Editing a minibinder against a thioredoxin domain-containing protein

The binder covers a target surface made mostly of loops, where aromatic rings, prolines and a methionine lie alongside charged side chains. The target is a thioredoxin domain-containing protein from Bacillaceae, and the binder is a helical minibinder of 63 residues. All structures and binding changes described here are computed predictions, not laboratory observations.

Target sequence: MNSIKQLEQEIENKEKELMSIKQELAALRKQHPSFTVKDYTLTNTEGEKVLLSELFGEKNELIVIHNMGKSCSYCTLWADGFIGFTHHLENKAAFVLTSPDDFQTLSDFSKEREWTFKSVSTNGTTFKEDLGFKNKEGFWPGVSILLKDKDGTITHYSKAAFGPGDDYCSIWSLFELLPEGSGAWGPKHSYGE

Starting binder: VLTDPELFAYLHGRFNELIKEDSGASIKEMEEILEGLKNSDDPIQRQYSKMFRSMYNQYLEKR

In silico complex, binder last:
């Protein structure tokens, strides 16, 4: 029965180790050289052309979610989670979801999902490739942090890839506390209607 | 040697191609890829297997 106290200590030690590793990872991600980002013309969900610089609004920091589009159920799960965070995120920084889907597909889907944050289509642009979230083989999901200076110059500051078990969706760690963990579960747009 | 994100992008493109082929051979190849990712020594690739499994299952449901 000393095993319960030993177990709790092992858990605490692992949590401390994990926290330290996450701090090191954040520091490493910020060591990537910043680079200037073009002021791309993107398309909002109403079909209007918008400049990337306009997405900052009154903020100088922009969180850009690199969604892979409607066909990716995992990307939809990440985006759905941000609904509950929109008010908090937008207090700290500007926030936008970007999708390679055309604007009409994105508009219809964001309305269906009731996404509360801004979305823009990158269809027909090199935006995702230039930011390192697309190559010849395809897209992958993640986040970029963009900064805008007083001269209006936009720079890419940091980025991270998304994946199951990451820090960008709370469902992963919650499910791992269940007796079977996540098991064979994967997100769908809807569950048994 | 591909980095993990480059591998992910390659596999995402490959699954799209195999789904378009929509054949017994393409299904077999997707299942082999999924088994390889699930059993990878790389924990990131093991997590990628969940995403590709979801993509594959959606394909099977529509088939």
């Amino acid at each position: 029965m000393n095993s319960i106290k030993q177990l709790e200590q092992e858990i605490e030690n692992k949590e401390k180790e994990l926290m330290s590793i996450k701090q090191e990872l954040a520091a490493l991600r910020k060591q990537h050289p910043s680079f200037t980002v073009k002021d791309y013309t993107l398309t909002n969900t109403e079909g209007e052309k918008v400049l990337l610089s306009e997405l900052f609004g009154e903020k100088n920091e922009l969180i850009v979610i690199h969604n892979m589009g409607k066909s990716c159920s995992y990307c939809t799960l990440w985006a759905d989670g941000f609904i509950g965070f929109t008010h908090h995120l937008e207090n700290k920084a500007a926030f936008v979801l970007t999708s390679p889907d055309d604007f009409q597909t994105l508009s219809d889907f964001s309305k269906e999902r009731e996404w509360t944050f801004k979305s823009v289509s990158t269809n027909g642009t090199t935006f995702k490739e230039d930011l390192g979230f697309k190559n010849k083989e395809g897209f992958w999901p993640g986040v970029s942090i963009l900064l805008k200076d007083k001269d209006g110059t936009i720079t890419h500051y940091s980025k991270a890839a998304f994946g199951p078990g990451d820090d960008y969706c709370s469902i992963w760690s919650l499910f791992e506390l269940l007796p079977e963990g996540s098991g064979a579960w994967g997100p769908k747009h809807s569950y048994g209607e | 040697v591909l980095t993990d994100p480059e591998l992910f992008a390659y596999l995402h493109g490959r699954f799209n191609e195999l789904i378009k082929e929509d054949s017994g051979a393409s299904i077999k190849e997707m299942e082999e890829i999924l088994e390889g990712l699930k059993n990878s020594d790389d924990p990131i690739q093991r997590q990628y297997s969940k995403m590709f499994r979801s993509m594959y299952n959606q394909y099977l449901e529509k088939r």

Each candidate is made from, and compared with, the working design, meaning the best design so far.

Binder His12, in helix 1, becomes glutamate. How does H12E fare?

Prediction: It ranks far lower. Histidine rests against target Met68, whereas the glutamate candidate cannot be placed reliably on the target. A negative charge may be unwelcome beside this nonpolar side chain, and His12 stays.

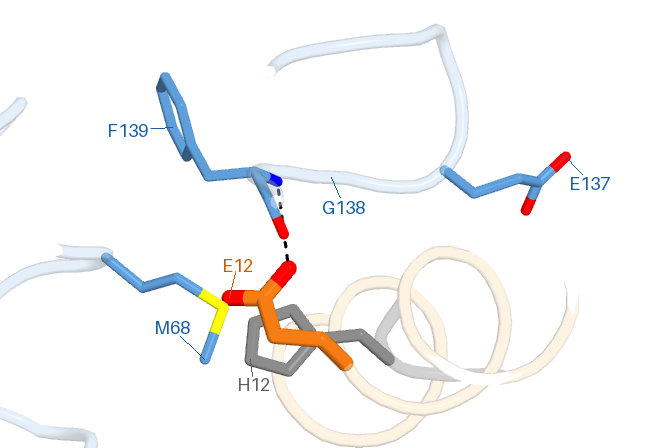
H12E near target Met68 and Glu137, with the old side chain gray, the new one orange and target residues blue. Only one of the repeated predictions is pictured each time, with dashes for its possible hydrogen bonds; the description keeps to bonds found in a majority of the models.

What does M51T, in helix 3, do?

Prediction: The candidate ranks lower and is dropped. Threonine meets target Tyr74 and Pro164 as methionine does, but the binder shifts. Helix 1 trades contacts, with its Phe8 leaving target Met68 and Trp140 for Pro164. The shorter side chain probably fills the space less well.

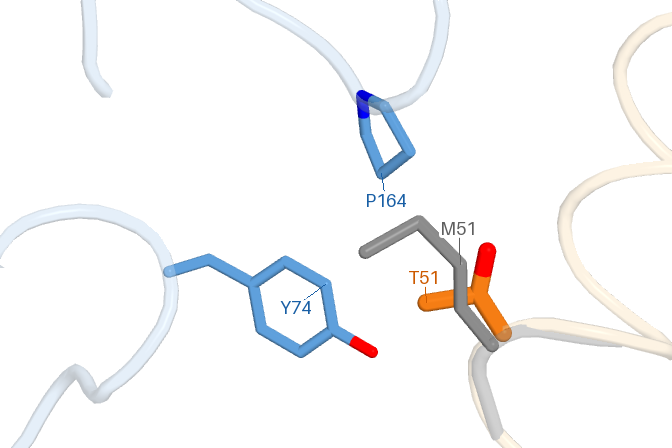
M51T with target Tyr74 and Pro164, the old binder overlaid on the new pose.

How does S54I, which puts isoleucine further along helix 3, compare?

Prediction: It ranks lower, so serine remains. Serine only grazes target Tyr74 and Pro187. With isoleucine the binding arrangement is uncertain, leaving no new contacts to explain the loss.

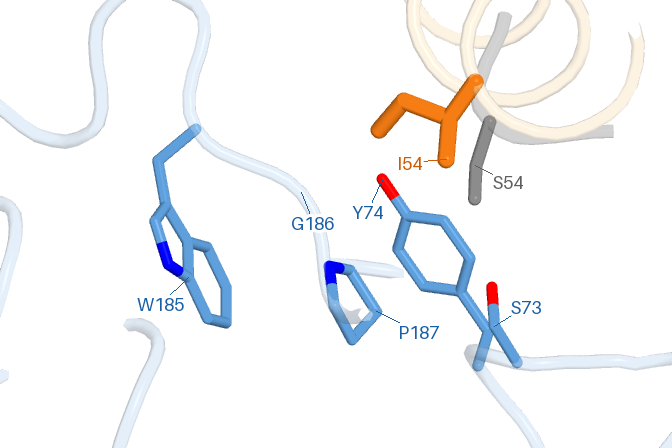
S54I beside target Ser73, Tyr74 and Pro187.

What happens when M51E swaps the binder's methionine for an acid?

Prediction: This candidate ranks far lower and is discarded. Methionine's contacts with target Tyr74 and Pro164 give way to an ill-defined complex. The likely cause is the cost of burying a charge against nonpolar rings.

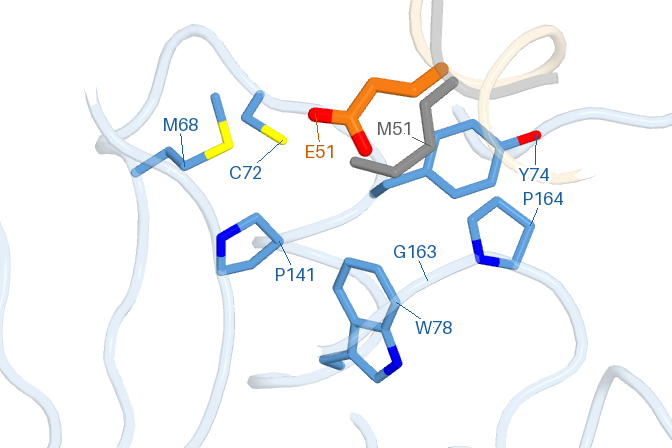
M51E among target Met68, Tyr74 and Pro164.

And if M51F puts an aromatic ring there?

Prediction: It ranks higher and becomes the working design. Phe51 keeps target Tyr74 and exchanges Pro164 for Cys72, while the backbone of binder Lys50 gains a hydrogen bond to Tyr74. Taken with threonine and glutamate, this suggests a site suited to a large hydrophobic group.

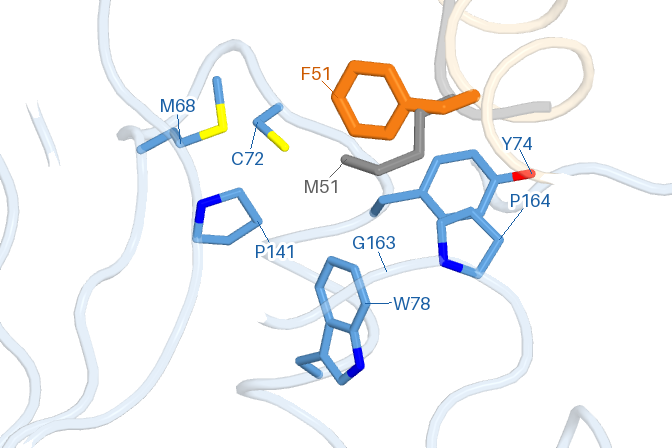
M51F among target Cys72, Tyr74 and Pro164.

Where does Q47H, in helix 3, leave the design?

Prediction: Lower in rank, so the edit is not kept. Glutamine and histidine both lie against target Pro164, and the contacts alone do not explain the difference.

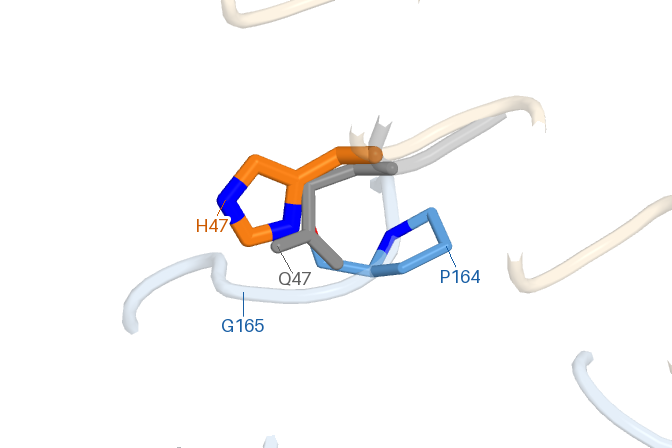
Q47H next to target Pro164 and Gly165.

A9G removes a methyl group from helix 1. What follows?

Prediction: The rank is about the same, and alanine stays. Its contacts with target Glu137 and Trp140 are replaced by a hydrogen bond between the backbones of binder Gly9 and target Gly138. Binder Phe51 also gains target Met68, while binder Lys50 loses its bond to target Ser182. These changes may cancel out.

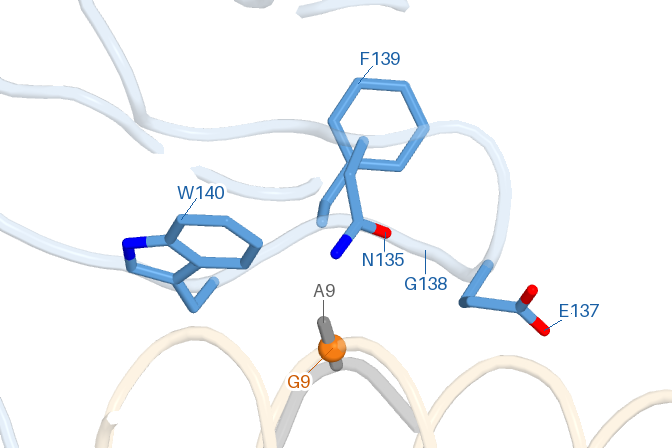
A9G beside target Glu137, Gly138 and Trp140.

What is the effect of K50L, which takes a charge off helix 3?

Prediction: The candidate ranks roughly level and is not adopted. Leucine loses lysine's hydrogen bond to target Ser182 but retains the bond from its own backbone to target Tyr74. The side-chain bond apparently contributes little.

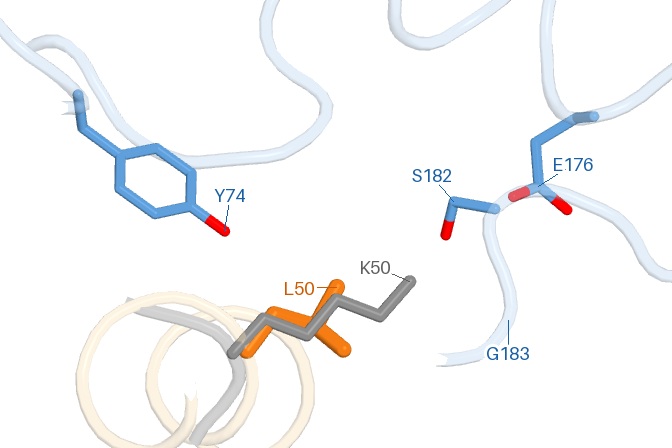
K50L with target Tyr74, Glu176 and Ser182.

How does the binder respond to S54K?

Prediction: It ranks far lower, and serine is retained. In the working design, Ser54 hydrogen-bonds to target Ser73 and touches Tyr74. Lysine yields no dependable placement, perhaps because a long, charged chain fits badly here.

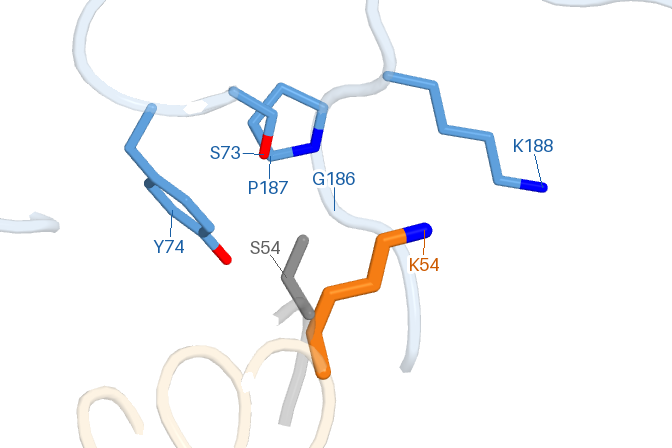
S54K near target Ser73, Tyr74 and Lys188.

Q47G removes the binder's glutamine side chain altogether. How does it rank?

Prediction: Higher, and Gly47 is carried forward. Glutamine leans on target Pro164, which glycine scarcely reaches, so added contact cannot explain the gain. Since histidine ranks lower, bulk here may hinder the helix from settling against the target.

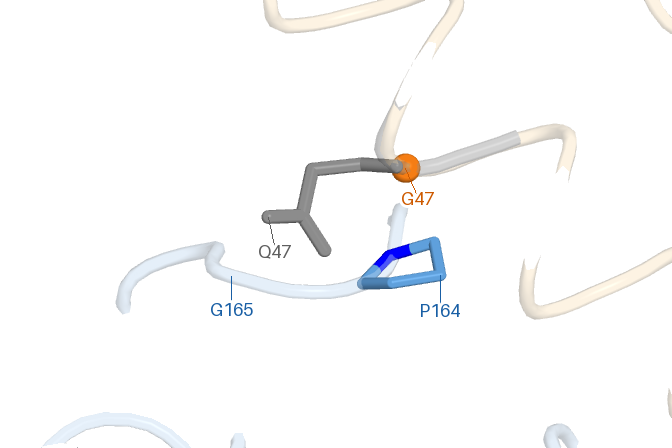
Q47G next to target Pro164 and Gly165.

What comes of E61Y, near the end of helix 3?

Prediction: The candidate falls far lower and is set aside. Glutamate forms a salt bridge with target Lys188, while tyrosine finds no lasting partner and the binder moves. The charge pair probably anchors this end of the helix.

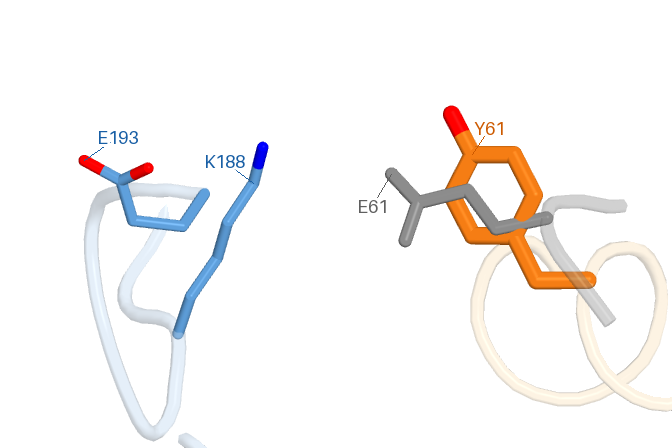
E61Y with target Lys188 and Glu193.

How does valine do at binder position 54, in S54V?

Prediction: It ranks lower and is not kept, although it preserves serine's contact with target Tyr74 and adds Gly186. Like isoleucine, valine is nonpolar and branches close to the backbone, which may suit neither the helix nor this site.

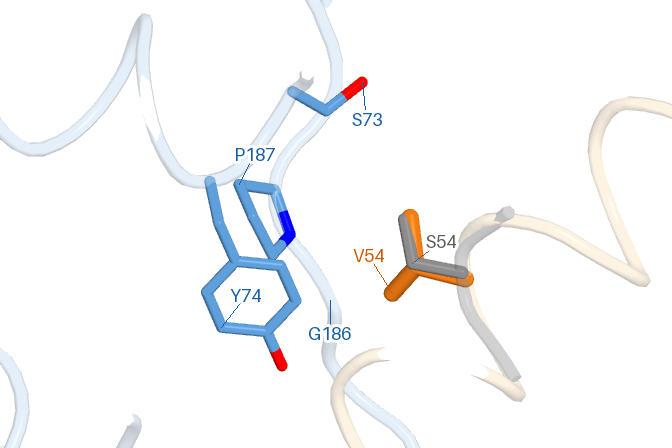
S54V beside target Tyr74, Gly186 and Pro187.

Q58M replaces an amide in helix 3 with a nonpolar chain. What results?

Prediction: A far lower rank, so glutamine stays. Gln58 only brushes target Ser71 and Ser73, yet the methionine candidate has no well-defined position on the target. Such light contacts do not explain so large a drop, though a polar group may be needed here.

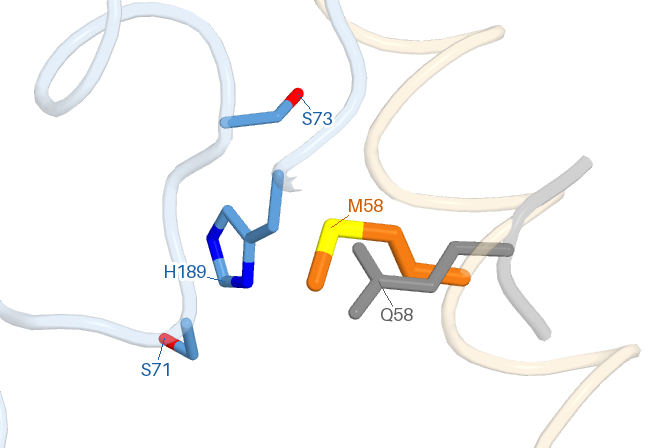
Q58M near target Ser71, Ser73 and His189.

What does P5Y do, early in helix 1?

Prediction: It ranks lower, leaving proline in place. Tyrosine keeps proline's contact with target Trp140 and also reaches Ala161. The loss is not evident from the contacts, but proline's rigidity may help start the helix.

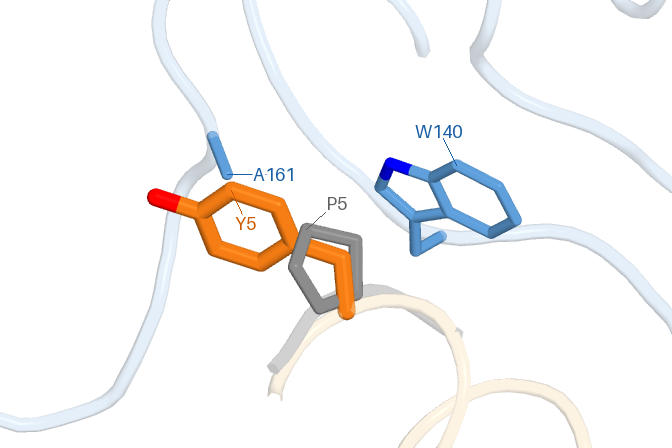
P5Y with target Trp140 and Ala161.

How does asparagine do at binder position 54, in S54N?

Prediction: This candidate ranks higher and takes over as the working design. Asn54 keeps target Tyr74, adds Gly186 and hydrogen-bonds to the backbone of Pro187. Binder Gln58 now bonds to that backbone too, and binder Lys50 forms a salt bridge with target Glu176. A compact, neutral amide seems to suit this loop, as valine and isoleucine side chains cannot hydrogen-bond and lysine is long and charged.

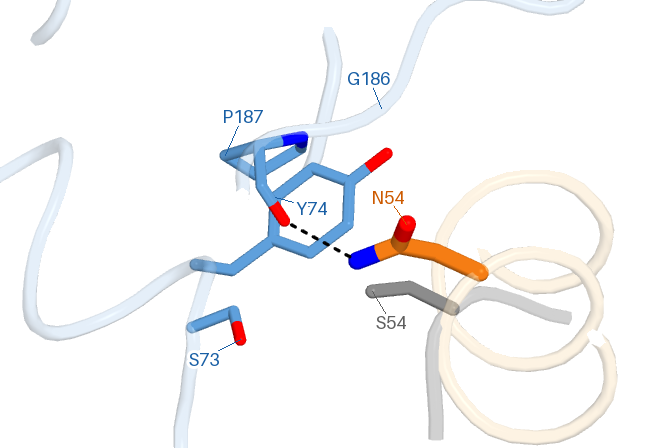
S54N beside target Tyr74, Gly186 and Pro187.

A9I enlarges a side chain in helix 1. Where does it rank?

Prediction: Far lower, so alanine remains. Isoleucine touches target Glu137, Gly138 and Trp140 just as alanine does. Binder Gly13 gains a backbone hydrogen bond with target Glu137 and binder Phe51 reaches target Met68, but binder Gln58 loses its bond to target Pro187. With glycine tolerated, the likely problem is bulk that disturbs the wider fit.

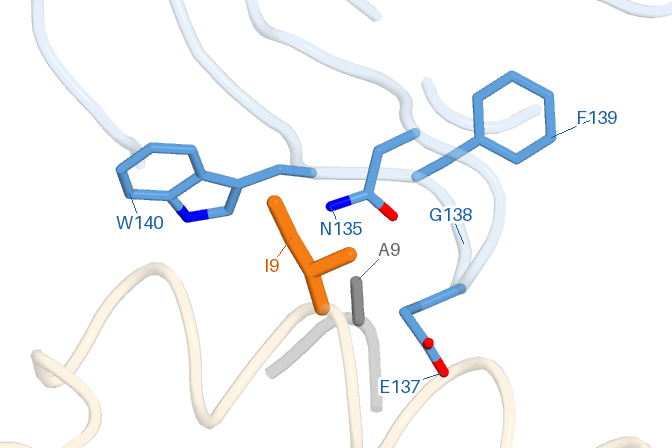
A9I beside target Glu137, Gly138 and Trp140.

K50R exchanges one positive binder side chain for another. What is the outcome?

Prediction: The rank hardly moves, and lysine is kept. The salt bridge with target Glu176 gives way to hydrogen bonds with the backbone of target Gly183 and Trp185. Together with leucine, this points to a tolerant position.

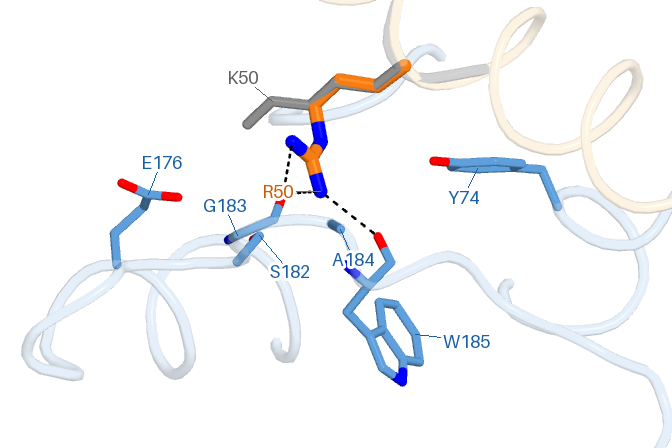
K50R with target Glu176, Gly183 and Trp185.

The best design overall carries M51F, Q47G and S54N. It ranks far higher than the start, and its interface is predicted with confidence.

Final binder: VLTDPELFAYLHGRFNELIKEDSGASIKEMEEILEGLKNSDDPIQRGYSKFFRNMYNQYLEKR

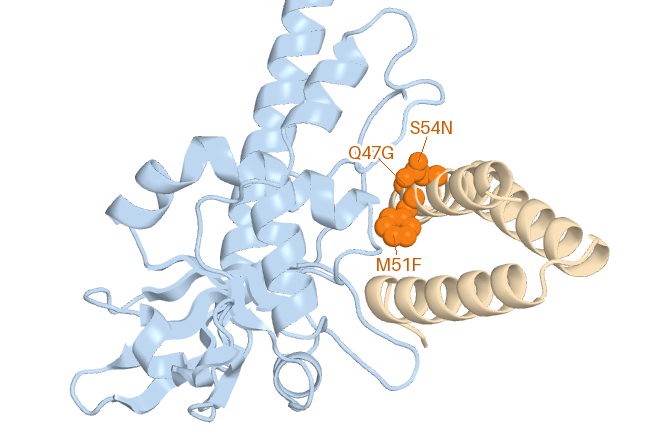
The final complex, with the target pale blue, the binder pale orange and side chains that differ from the start as orange spheres.

The predictions favor a binder that engages this target through helices 1 and 3. In helix 1, Pro5, Phe8, Ala9, Tyr10 and His12 cover target Met68 and the loop from Glu137 to Pro141. Position 9 does best when small, and positions 5 and 12 prefer proline to tyrosine and histidine to glutamate. Phe8 and Tyr10 make contacts but go untested.

In helix 3, the predictions favor a large hydrophobic ring at 51 against target Cys72 and Tyr74, neutral amides at 54 and 58 for the backbone of target Pro187, and glutamate at 61 for target Lys188. Glycine is preferred at 47, while 50 accepts lysine, arginine or leucine. They disfavor bulk at 9 or 47, a short or acidic side chain at 51, branched nonpolar residues or lysine at 54, methionine at 58, and giving up the salt bridge at 61.